Q: What chemical problem does this site on the bacterial flagellar protein FlgN pose for a nanobody?

A: It is a mostly helical surface where leucines and other nonpolar residues lie among arginines, acids and a histidine. A binder has to cover the greasy parts while leaving the charged and polar groups with either partners or water.

Q: Here is the target: MKSVRGEFVRKLGCLRLELQHLEESLRTNNLSGIEDQSRSIQDLLLDLVKQQRKLTRAEQLSLRPRFASLREDALHSLEVARRILDDSLEAMLVLVKSVQETSGYGRDAQGTSIMVDRKA

And here is the starting nanobody: QVQLQESGGGLVQPGGSLRLSCAASGSTLGDDPVGWYRQPPGKQREWVATILDPDKINYADSVKGRFAISRDNAKNTVYLQMNDLKPEDTAVYYCNAYIDLQLSWGQGTQVTVSS

Structure prediction before any mutation:
């Protein structure tokens, strides 16, 4: 029979691997991977919160350094994600400006941006 | 300290098959999570496949349907069966494992898919 601490540690290992996967999926623009891994991470976090409540205080204290390491990994992965999204937004804005300069793109009377078909 | 060793790499023609092994020593893998990764020439390392627990296996889109990960606890080994190999699969393949939240990487095994 597996201990509560042992199962918790194993689930933390699964979480760290999925964070590593997410980072690599973000770097390679693997959109289905990003979706699947984000869902898996959310499920793991919910399960870990429930399992944490079953740990003794001594067990929680013994795991504190591993939480710090996990937090550092998670913050790194989030920073990578933020950087990739910023670069993608900048590329999209350049593309939108290029299309606006070569087409009849305009705004309606309420100031909302619209794309107009140049065929008209 | 857990030590991981990959083996089974080599030169193979397109369409061929290889089976990689990730053997652990110094500790038992059990149900601990294991991942396979590869580093193509001149590119960053990329994820290939993961076995998270007995029934939770995930693959990168580029290898799904061609690669299969499995575990043999009697041999303390995780396998990556690679079928229908393509030149794009040429890379150094690595395994890693988290055991008691300590990450261990193998040394890598070269897979070359060429005519």
């Amino acid at each position: 029979m597996k201990s509560v601490r042992g199962e918790f540690v194993r689930k933390l290992g699964c979480l760290r691997l999925e964070l590593q996967h997410l980072e690599e999926s973000l770097r390679t623009n693997n959109l289905s991977g990003i979706e699947d891994q984000s869902r898996s991470i959310q499920d793991l976090l919910l399960d870990l919160v429930k399992q944490q409540r079953k740990l003794t205080r001594a067990e929680q204290l013994s795991l504190r350094p591993r939480f710090a390491s996990l937090r550092e990994d998670a913050l790194h992965s989030l920073e990578v994600a933020r950087r990739i999204l910023d670069d993608s937004l900048e590329a999209m804005l350049v593309l939108v400006k290029s299309v606006q300069e070569t087409s009849g793109y305009g705004r309606d009377a309420q100031g909302t941006s619209i794309m107009v078909d140049r065929k008209a | 300290q857990v030590q991981l060793q990959e083996s089974g790499g080599g030169l193979v023609q397109p369409g061929g098959s290889l089976r990689l092994s990730c053997a652990a020593s110094g500790s038992t893998l059990g149900d601990d999570p294991v991942g396979w990764y590869r580093q193509p020439p001149g590119k960053q390392r990329e994820w290939v496949a993961t076995i998270l627990d007995p029934d939770k296996i995930n693959y990168a889109d580029s290898v799904k349907g061609r690669f299969a990960i499995s575990r043999d606890n009697a041999k303390n080994t995780v396998y990556l069966q690679m079928n229908d190999l393509k030149p794009e699969d040429t890379a150094v393949y690595y395994c890693n494992a988290y055991i008691d939240l300590q990450l261990s990487w193998g040394q890598g095994t070269q897979v070359t898919v060429s005519s």

How should I read the outcomes?

A: The structures and outcomes are computational predictions, so the effects on binding are estimated, not measured experimentally. Numbering runs sequentially along each chain, without an antibody scheme. Each round is compared with the working design, the best so far.

Q: Round 1 makes D32R and P33L in the binder's CDR1, with N96Q in CDR3. What happens?

A: P33 rests against target G13, C14 and L17, while D32 only grazes target R10, and N96 target L17 and Q20. The modelled interface deteriorates, and the changes are dropped. No reliable pose emerges, so contacts cannot single out a cause.

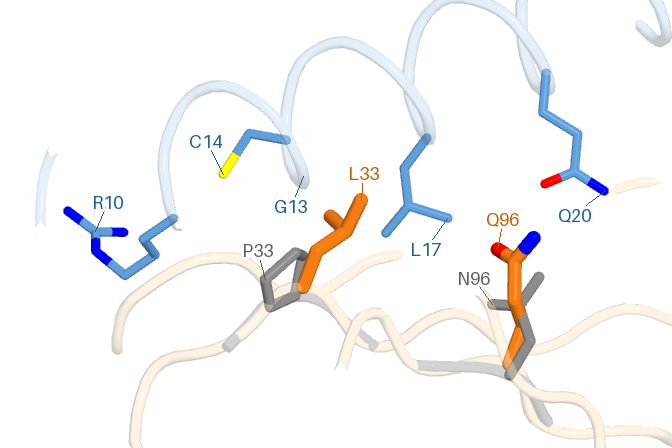
P33L and N96Q are laid onto the earlier pose near target R10, G13, C14, L17 and Q20, with old side chains gray, new ones orange and target residues blue. Dashes in these pictures mark polar contacts in a single prediction; the text follows the consensus of the predictions, so the two can differ.

Q: What about D32Y and P33I, together with L52F in CDR2?

A: Alongside those same CDR1 contacts, L52 lies against target C14 and E18. The predicted effect is negative. The binder's placement is uncertain, though the larger side chains may crowd a close fit.

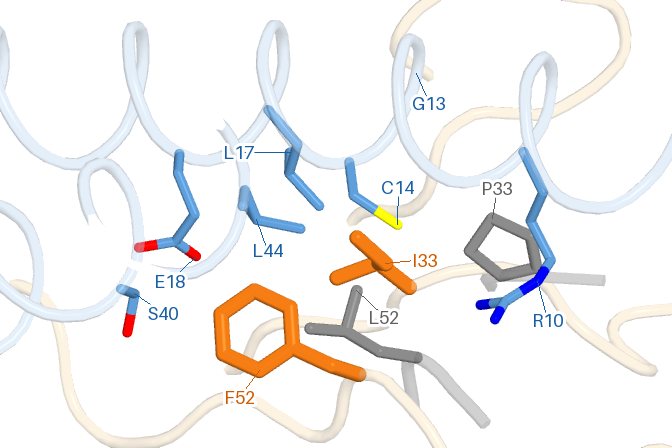
P33I and L52F are shown with target G13, C14, L17 and E18.

Q: Round 3 combines D53N in CDR2 with Y98H and D100S in CDR3. What do the originals touch?

A: D53 and D100 form salt bridges with target R10 and R66 respectively, and Y98 covers target G13, R16 and L17. The modelled interface deteriorates. Removing acids that face arginines could contribute, but there is no dependable pose and no change is isolated.

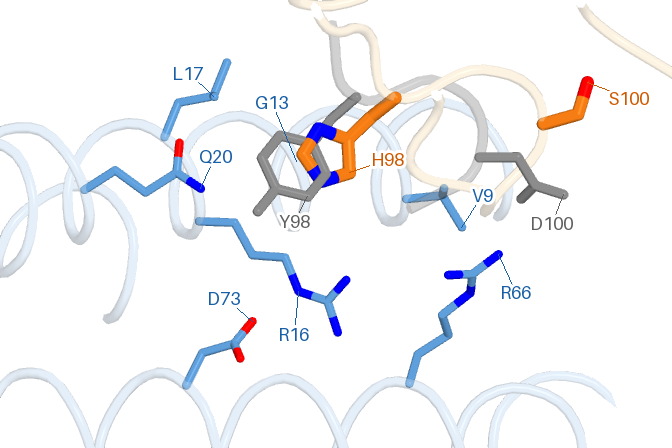
Y98H and D100S are shown with target G13, R16, L17 and R66.

Q: And L52I alone?

A: This replaces the leucine on target C14 and E18 with its isomer, and the predicted effect is negative. The new pose is uncertain, but since both residues are hydrophobic, side-chain shape probably matters here.

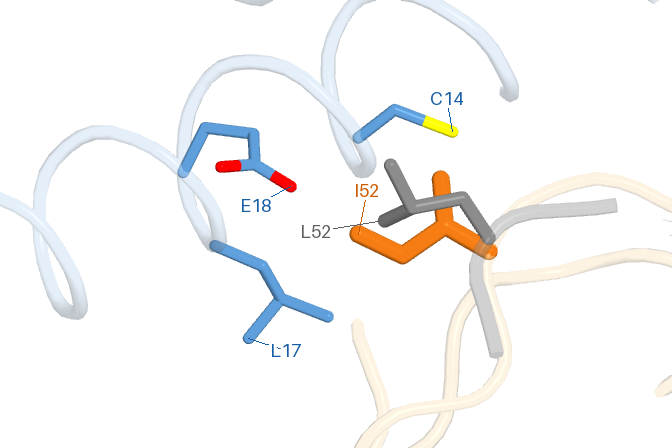
L52I is shown beside target C14, L17 and E18.

Q: How do P33L, L52E and N96L fare together?

A: P33 and L52 between them cover target G13, C14, L17 and E18, with N96 at the margin. The modelled interface deteriorates, leaving no trustworthy pose. A glutamate near target E18 might be repelled, though the other changes could matter as much.

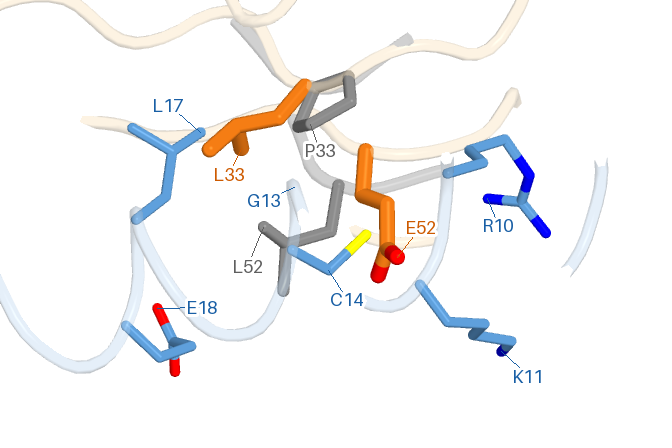
L52E and P33L are laid onto the earlier pose near target G13, C14, L17 and E18.

Q: Round 6 makes Q102Y in CDR3. What follows?

A: Q102 has no lasting contact with the target. The predicted effect is neutral, so the change is not kept. The variant cannot be placed reliably, and any role for the tyrosine is unknown.

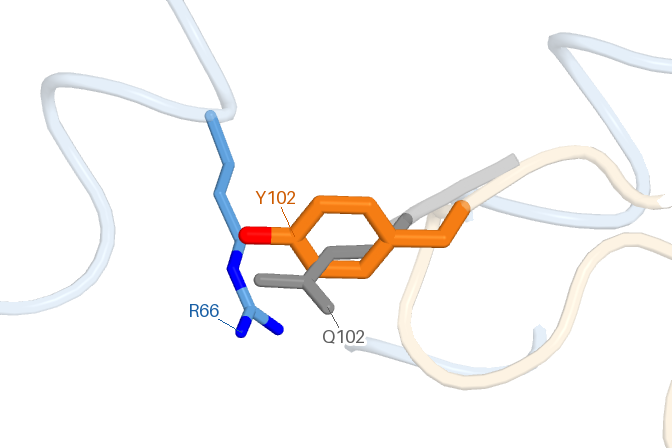
Q102Y is shown with target R66.

Q: What does N96R do?

A: The asparagine only brushes target L17 and Q20. With arginine, the modelled interface deteriorates. No clear pose explains this, although a long, charged side chain may be hard to accommodate there.

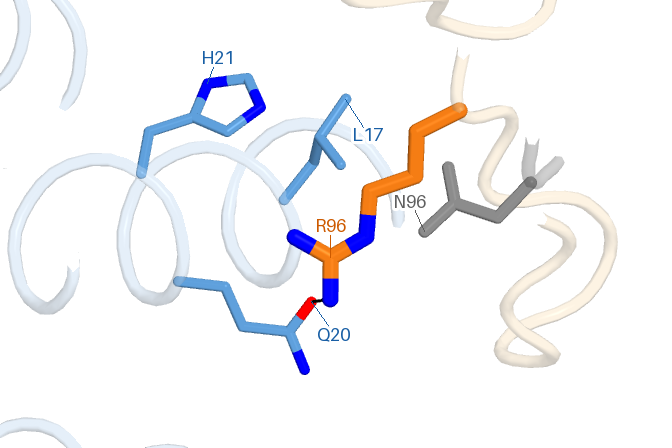
N96R is shown near target L17, Q20 and H21.

Q: And D31N, in CDR1?

A: D31 makes a salt bridge with target K2 and leans on target R10. The modelled interface holds about level, so the starting sequence remains the working design. N31 keeps the R10 packing and adds a backbone hydrogen bond with it. Binder K64 gains a hydrogen bond to target S32, while binder Y37 and R45 lose contact with target E24. These gains may offset the losses at K2 and E24.

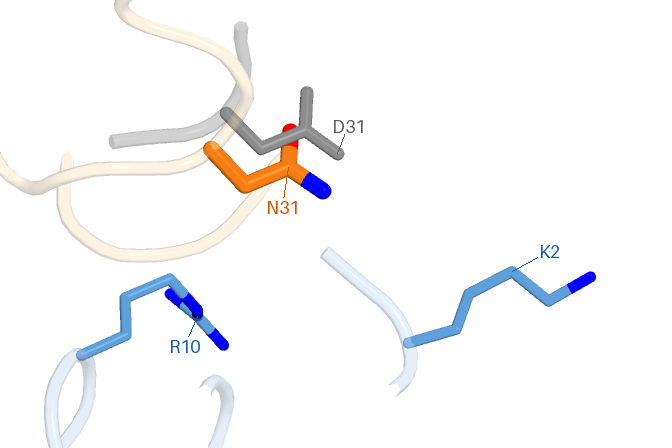
D31N is shown with target K2 and R10.

Q: Round 9 changes each CDR, with D32N, N58R and Y98W. What is predicted?

A: D32 and N58 only skim target R10 and E18 respectively, while Y98 lies across target G13, R16 and L17. The modelled interface improves greatly, and this becomes the working design.

R58 forms salt bridges with target E18 and D36 and lies against target H21. W98 covers target G13 and R16, and N32 stays marginal. The pose shifts: binder K56 hydrogen-bonds to target S40 and binder D100 pairs with target R5, while Y37 and R45 leave target E24 and L101 leaves target L12. Arginine plausibly suits this acidic patch through both reach and charge, but the gain belongs to the changes as a set.

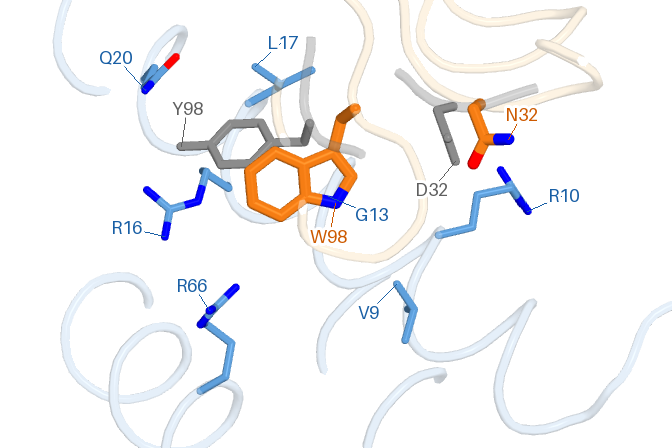
Y98W and D32N are shown with target V9, R10, G13, R16 and L17.

Q: What comes of L103F, in CDR3?

A: L103 makes no consistent target contact. The predicted effect is positive, and the change is carried forward. F103 settles against target R16 and L17, and binder W98 adds packing on target L12 and L70, although the salt bridges to target D36 and R5 drop out. The broad ring probably covers leucine and arginine surface that the old side chain misses.

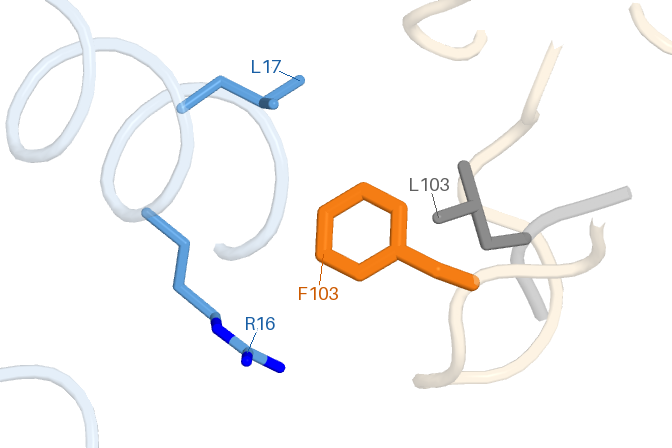
L103F is shown with target R16 and L17.

Q: Round 11 makes R58I. How does it compare?

A: R58 pairs with target E18 and rests on target H21. The predicted effect is roughly neutral, and arginine stays. Isoleucine keeps the H21 contact, while binder K56 takes up a salt bridge with E18. This suggests that a positive charge at 58 is not essential.

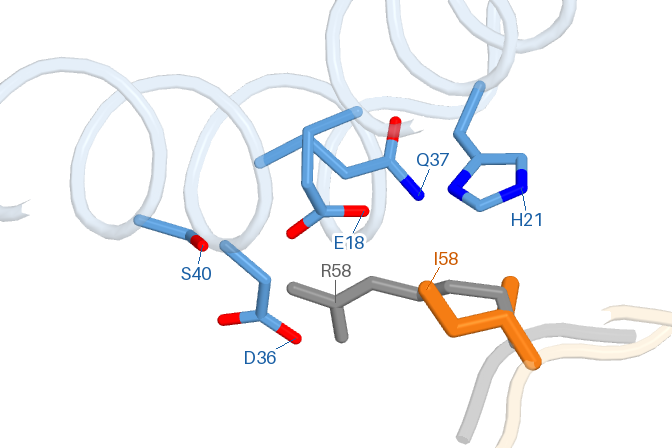
R58I is shown with target E18, H21, D36, Q37 and S40.

Q: And R58S?

A: The same contacts with target E18 and H21 are at stake, and the modelled interface deteriorates sharply. Serine makes no stable target contact, probably because it is too short to reach either residue.

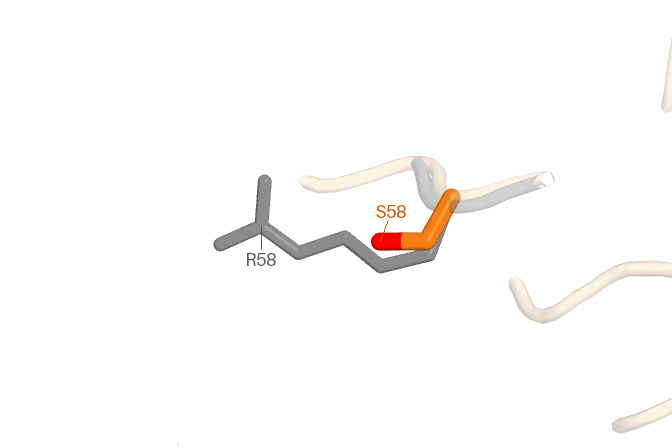
R58S is shown with the old binder laid onto the new pose and no target residue near enough to draw.

Q: What about L101G, in CDR3?

A: L101 sits against target V9, L63, R66 and L70. The modelled interface is about as good as before, and leucine is retained. Glycine gives up the packing but makes a backbone hydrogen bond with target R66. Either that compensates, or the side chain contributes less than its contacts suggest.

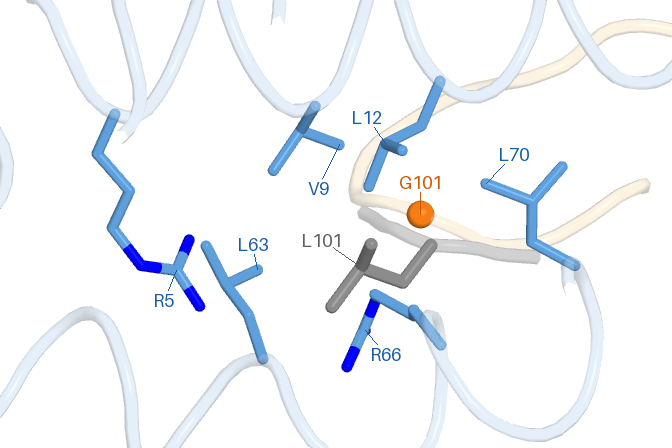
L101G is shown with target V9, L63, R66 and L70.

Q: Round 14 makes R58E. What is the result?

A: In place of the arginine that engages target E18 and H21, glutamate has a strongly negative predicted effect. The H21 packing disappears and an acid now sits close to E18, so attraction probably turns into repulsion.

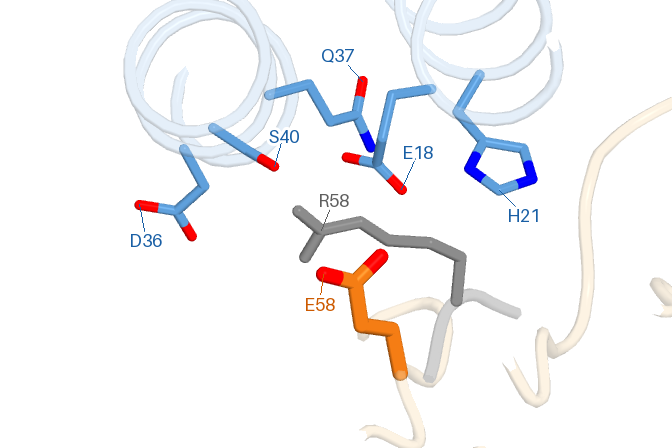
R58E is shown with target E18, H21, D36, Q37 and S40.

Q: How does D53T fare?

A: In the working design, D53 now has only a glancing contact with target R10. The modelled interface improves, and T53 is kept. Threonine hardly meets R10 either, so its own contacts do not explain the gain. Binder D100 regains its salt bridge with target R5, and L101 adds a backbone hydrogen bond with target R66, which may point to an indirect effect.

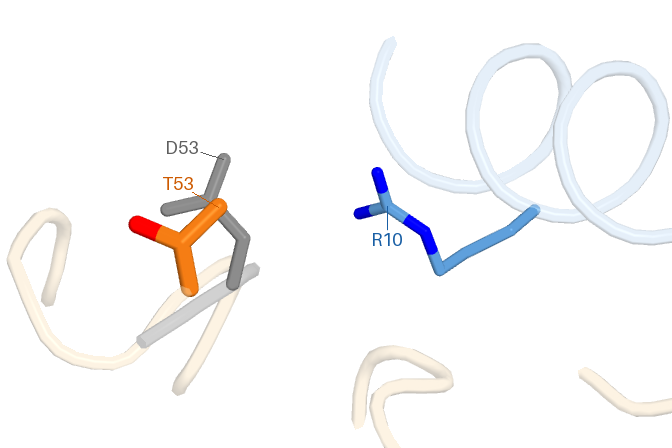
D53T is shown with target R10.

Q: Round 16 combines T28G in CDR1 with R58Y and L101W. What happens?

A: T28 has no regular target contact, R58 holds target E18 and H21, and L101 meets target V9, L63 and R66. The predicted effect is strongly negative. The pose shifts, with Y58 against target S40 and W101 against target V9, L12, L63 and R66. Hydrogen bonds from binder K56 and W98 are lost, and binder D31 approaches the like-charged target E7. Losing the arginine's contacts is a plausible cause, but it cannot be separated from the other changes.

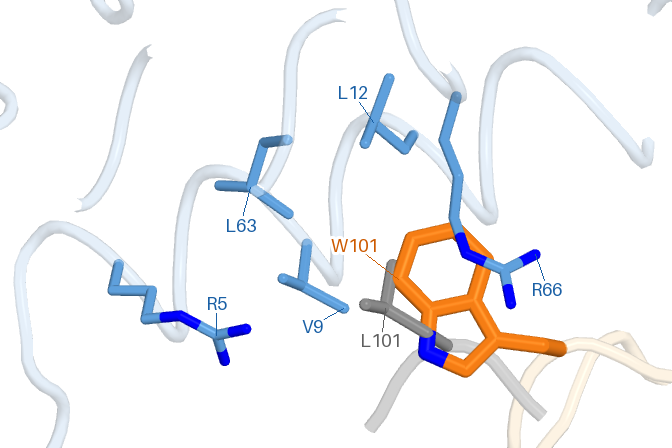
L101W is shown with target R5, V9, L12, L63 and R66.

Q: What does L52S do?

A: L52 now nestles against target C14, L17 and E18. With serine, the modelled interface deteriorates. S52 only grazes target R10, C14 and L17, and added contacts from binder T50 and R58 apparently cannot replace the leucine's nonpolar fit.

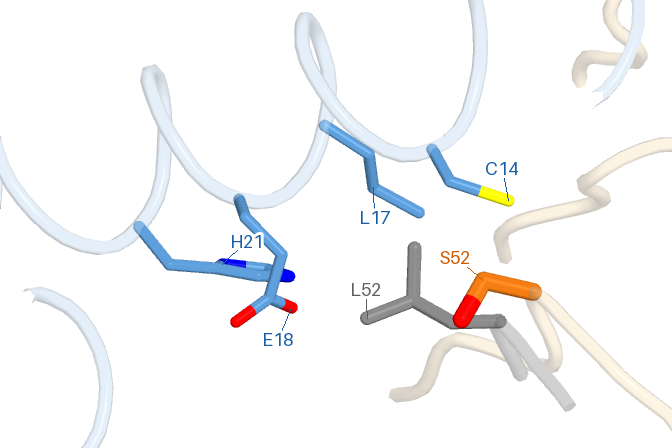
L52S is shown with target C14, L17, E18 and H21.

Q: And R58L?

A: Arginine again starts out paired with target E18 and resting on target H21. The predicted effect is large and negative. Leucine makes only faint contact with target E18, H21 and Q37. Binder K56 picks up E18, as it does with isoleucine, so that bridge alone seems insufficient. The likelier distinction is that isoleucine keeps the H21 packing, although the two changes are made on slightly different working designs.

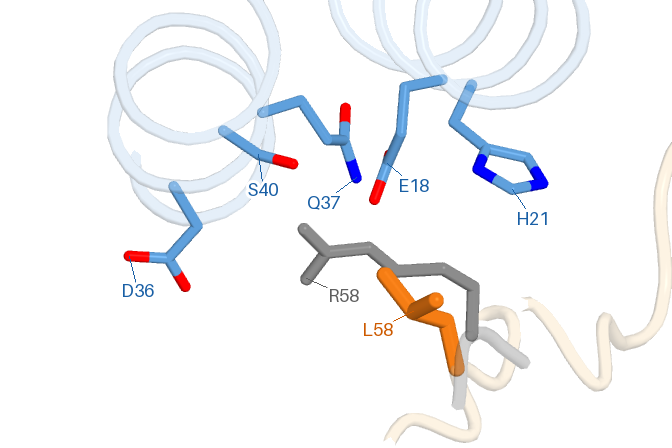
R58L is shown with target E18, H21, D36, Q37 and S40.

Q: Which design comes out best overall?

A: The one carrying D32N, D53T, N58R, Y98W and L103F. Its modelled interface improves greatly on the start and is predicted with confidence. Its sequence is: QVQLQESGGGLVQPGGSLRLSCAASGSTLGDNPVGWYRQPPGKQREWVATILTPDKIRYADSVKGRFAISRDNAKNTVYLQMNDLKPEDTAVYYCNAWIDLQFSWGQGTQVTVSS

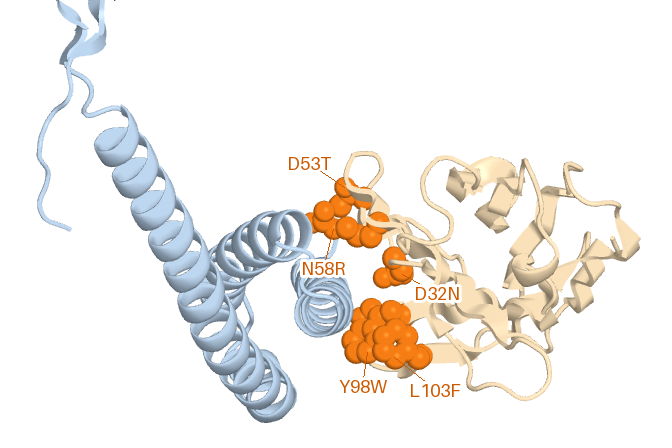
The whole final complex is shown with the target pale blue, the binder pale orange and side chains that differ from the start as orange spheres.

Q: So what does this target want from a binder?

A: The predictions favor close nonpolar packing along the target helix from L12 to H21. Binder P33 covers target G13, C14 and L17, and L52 covers target C14, L17 and E18. Aromatics suit CDR3: F103 lies on target R16 and L17, while W98, never changed in isolation, covers target L12 and G13 and hydrogen-bonds to the backbone of target V9.

At binder position 58 they favor a side chain that packs against target H21. Arginine does so while pairing with target E18, and isoleucine fares about as well. Binder W47 and T50 also meet H21. Around this core, binder Y37, K56 and D100 make polar contacts with target Q20, S40 and R5 respectively. Threonine is preferred to aspartate at binder position 53, and position 101 tolerates glycine.

In the binder, the predictions argue against serine, glutamate or leucine at 58, isoleucine or serine at 52, and arginine at 96. Larger residues at 33 and tyrosine at 58 are also suspect, though they appear only alongside other changes.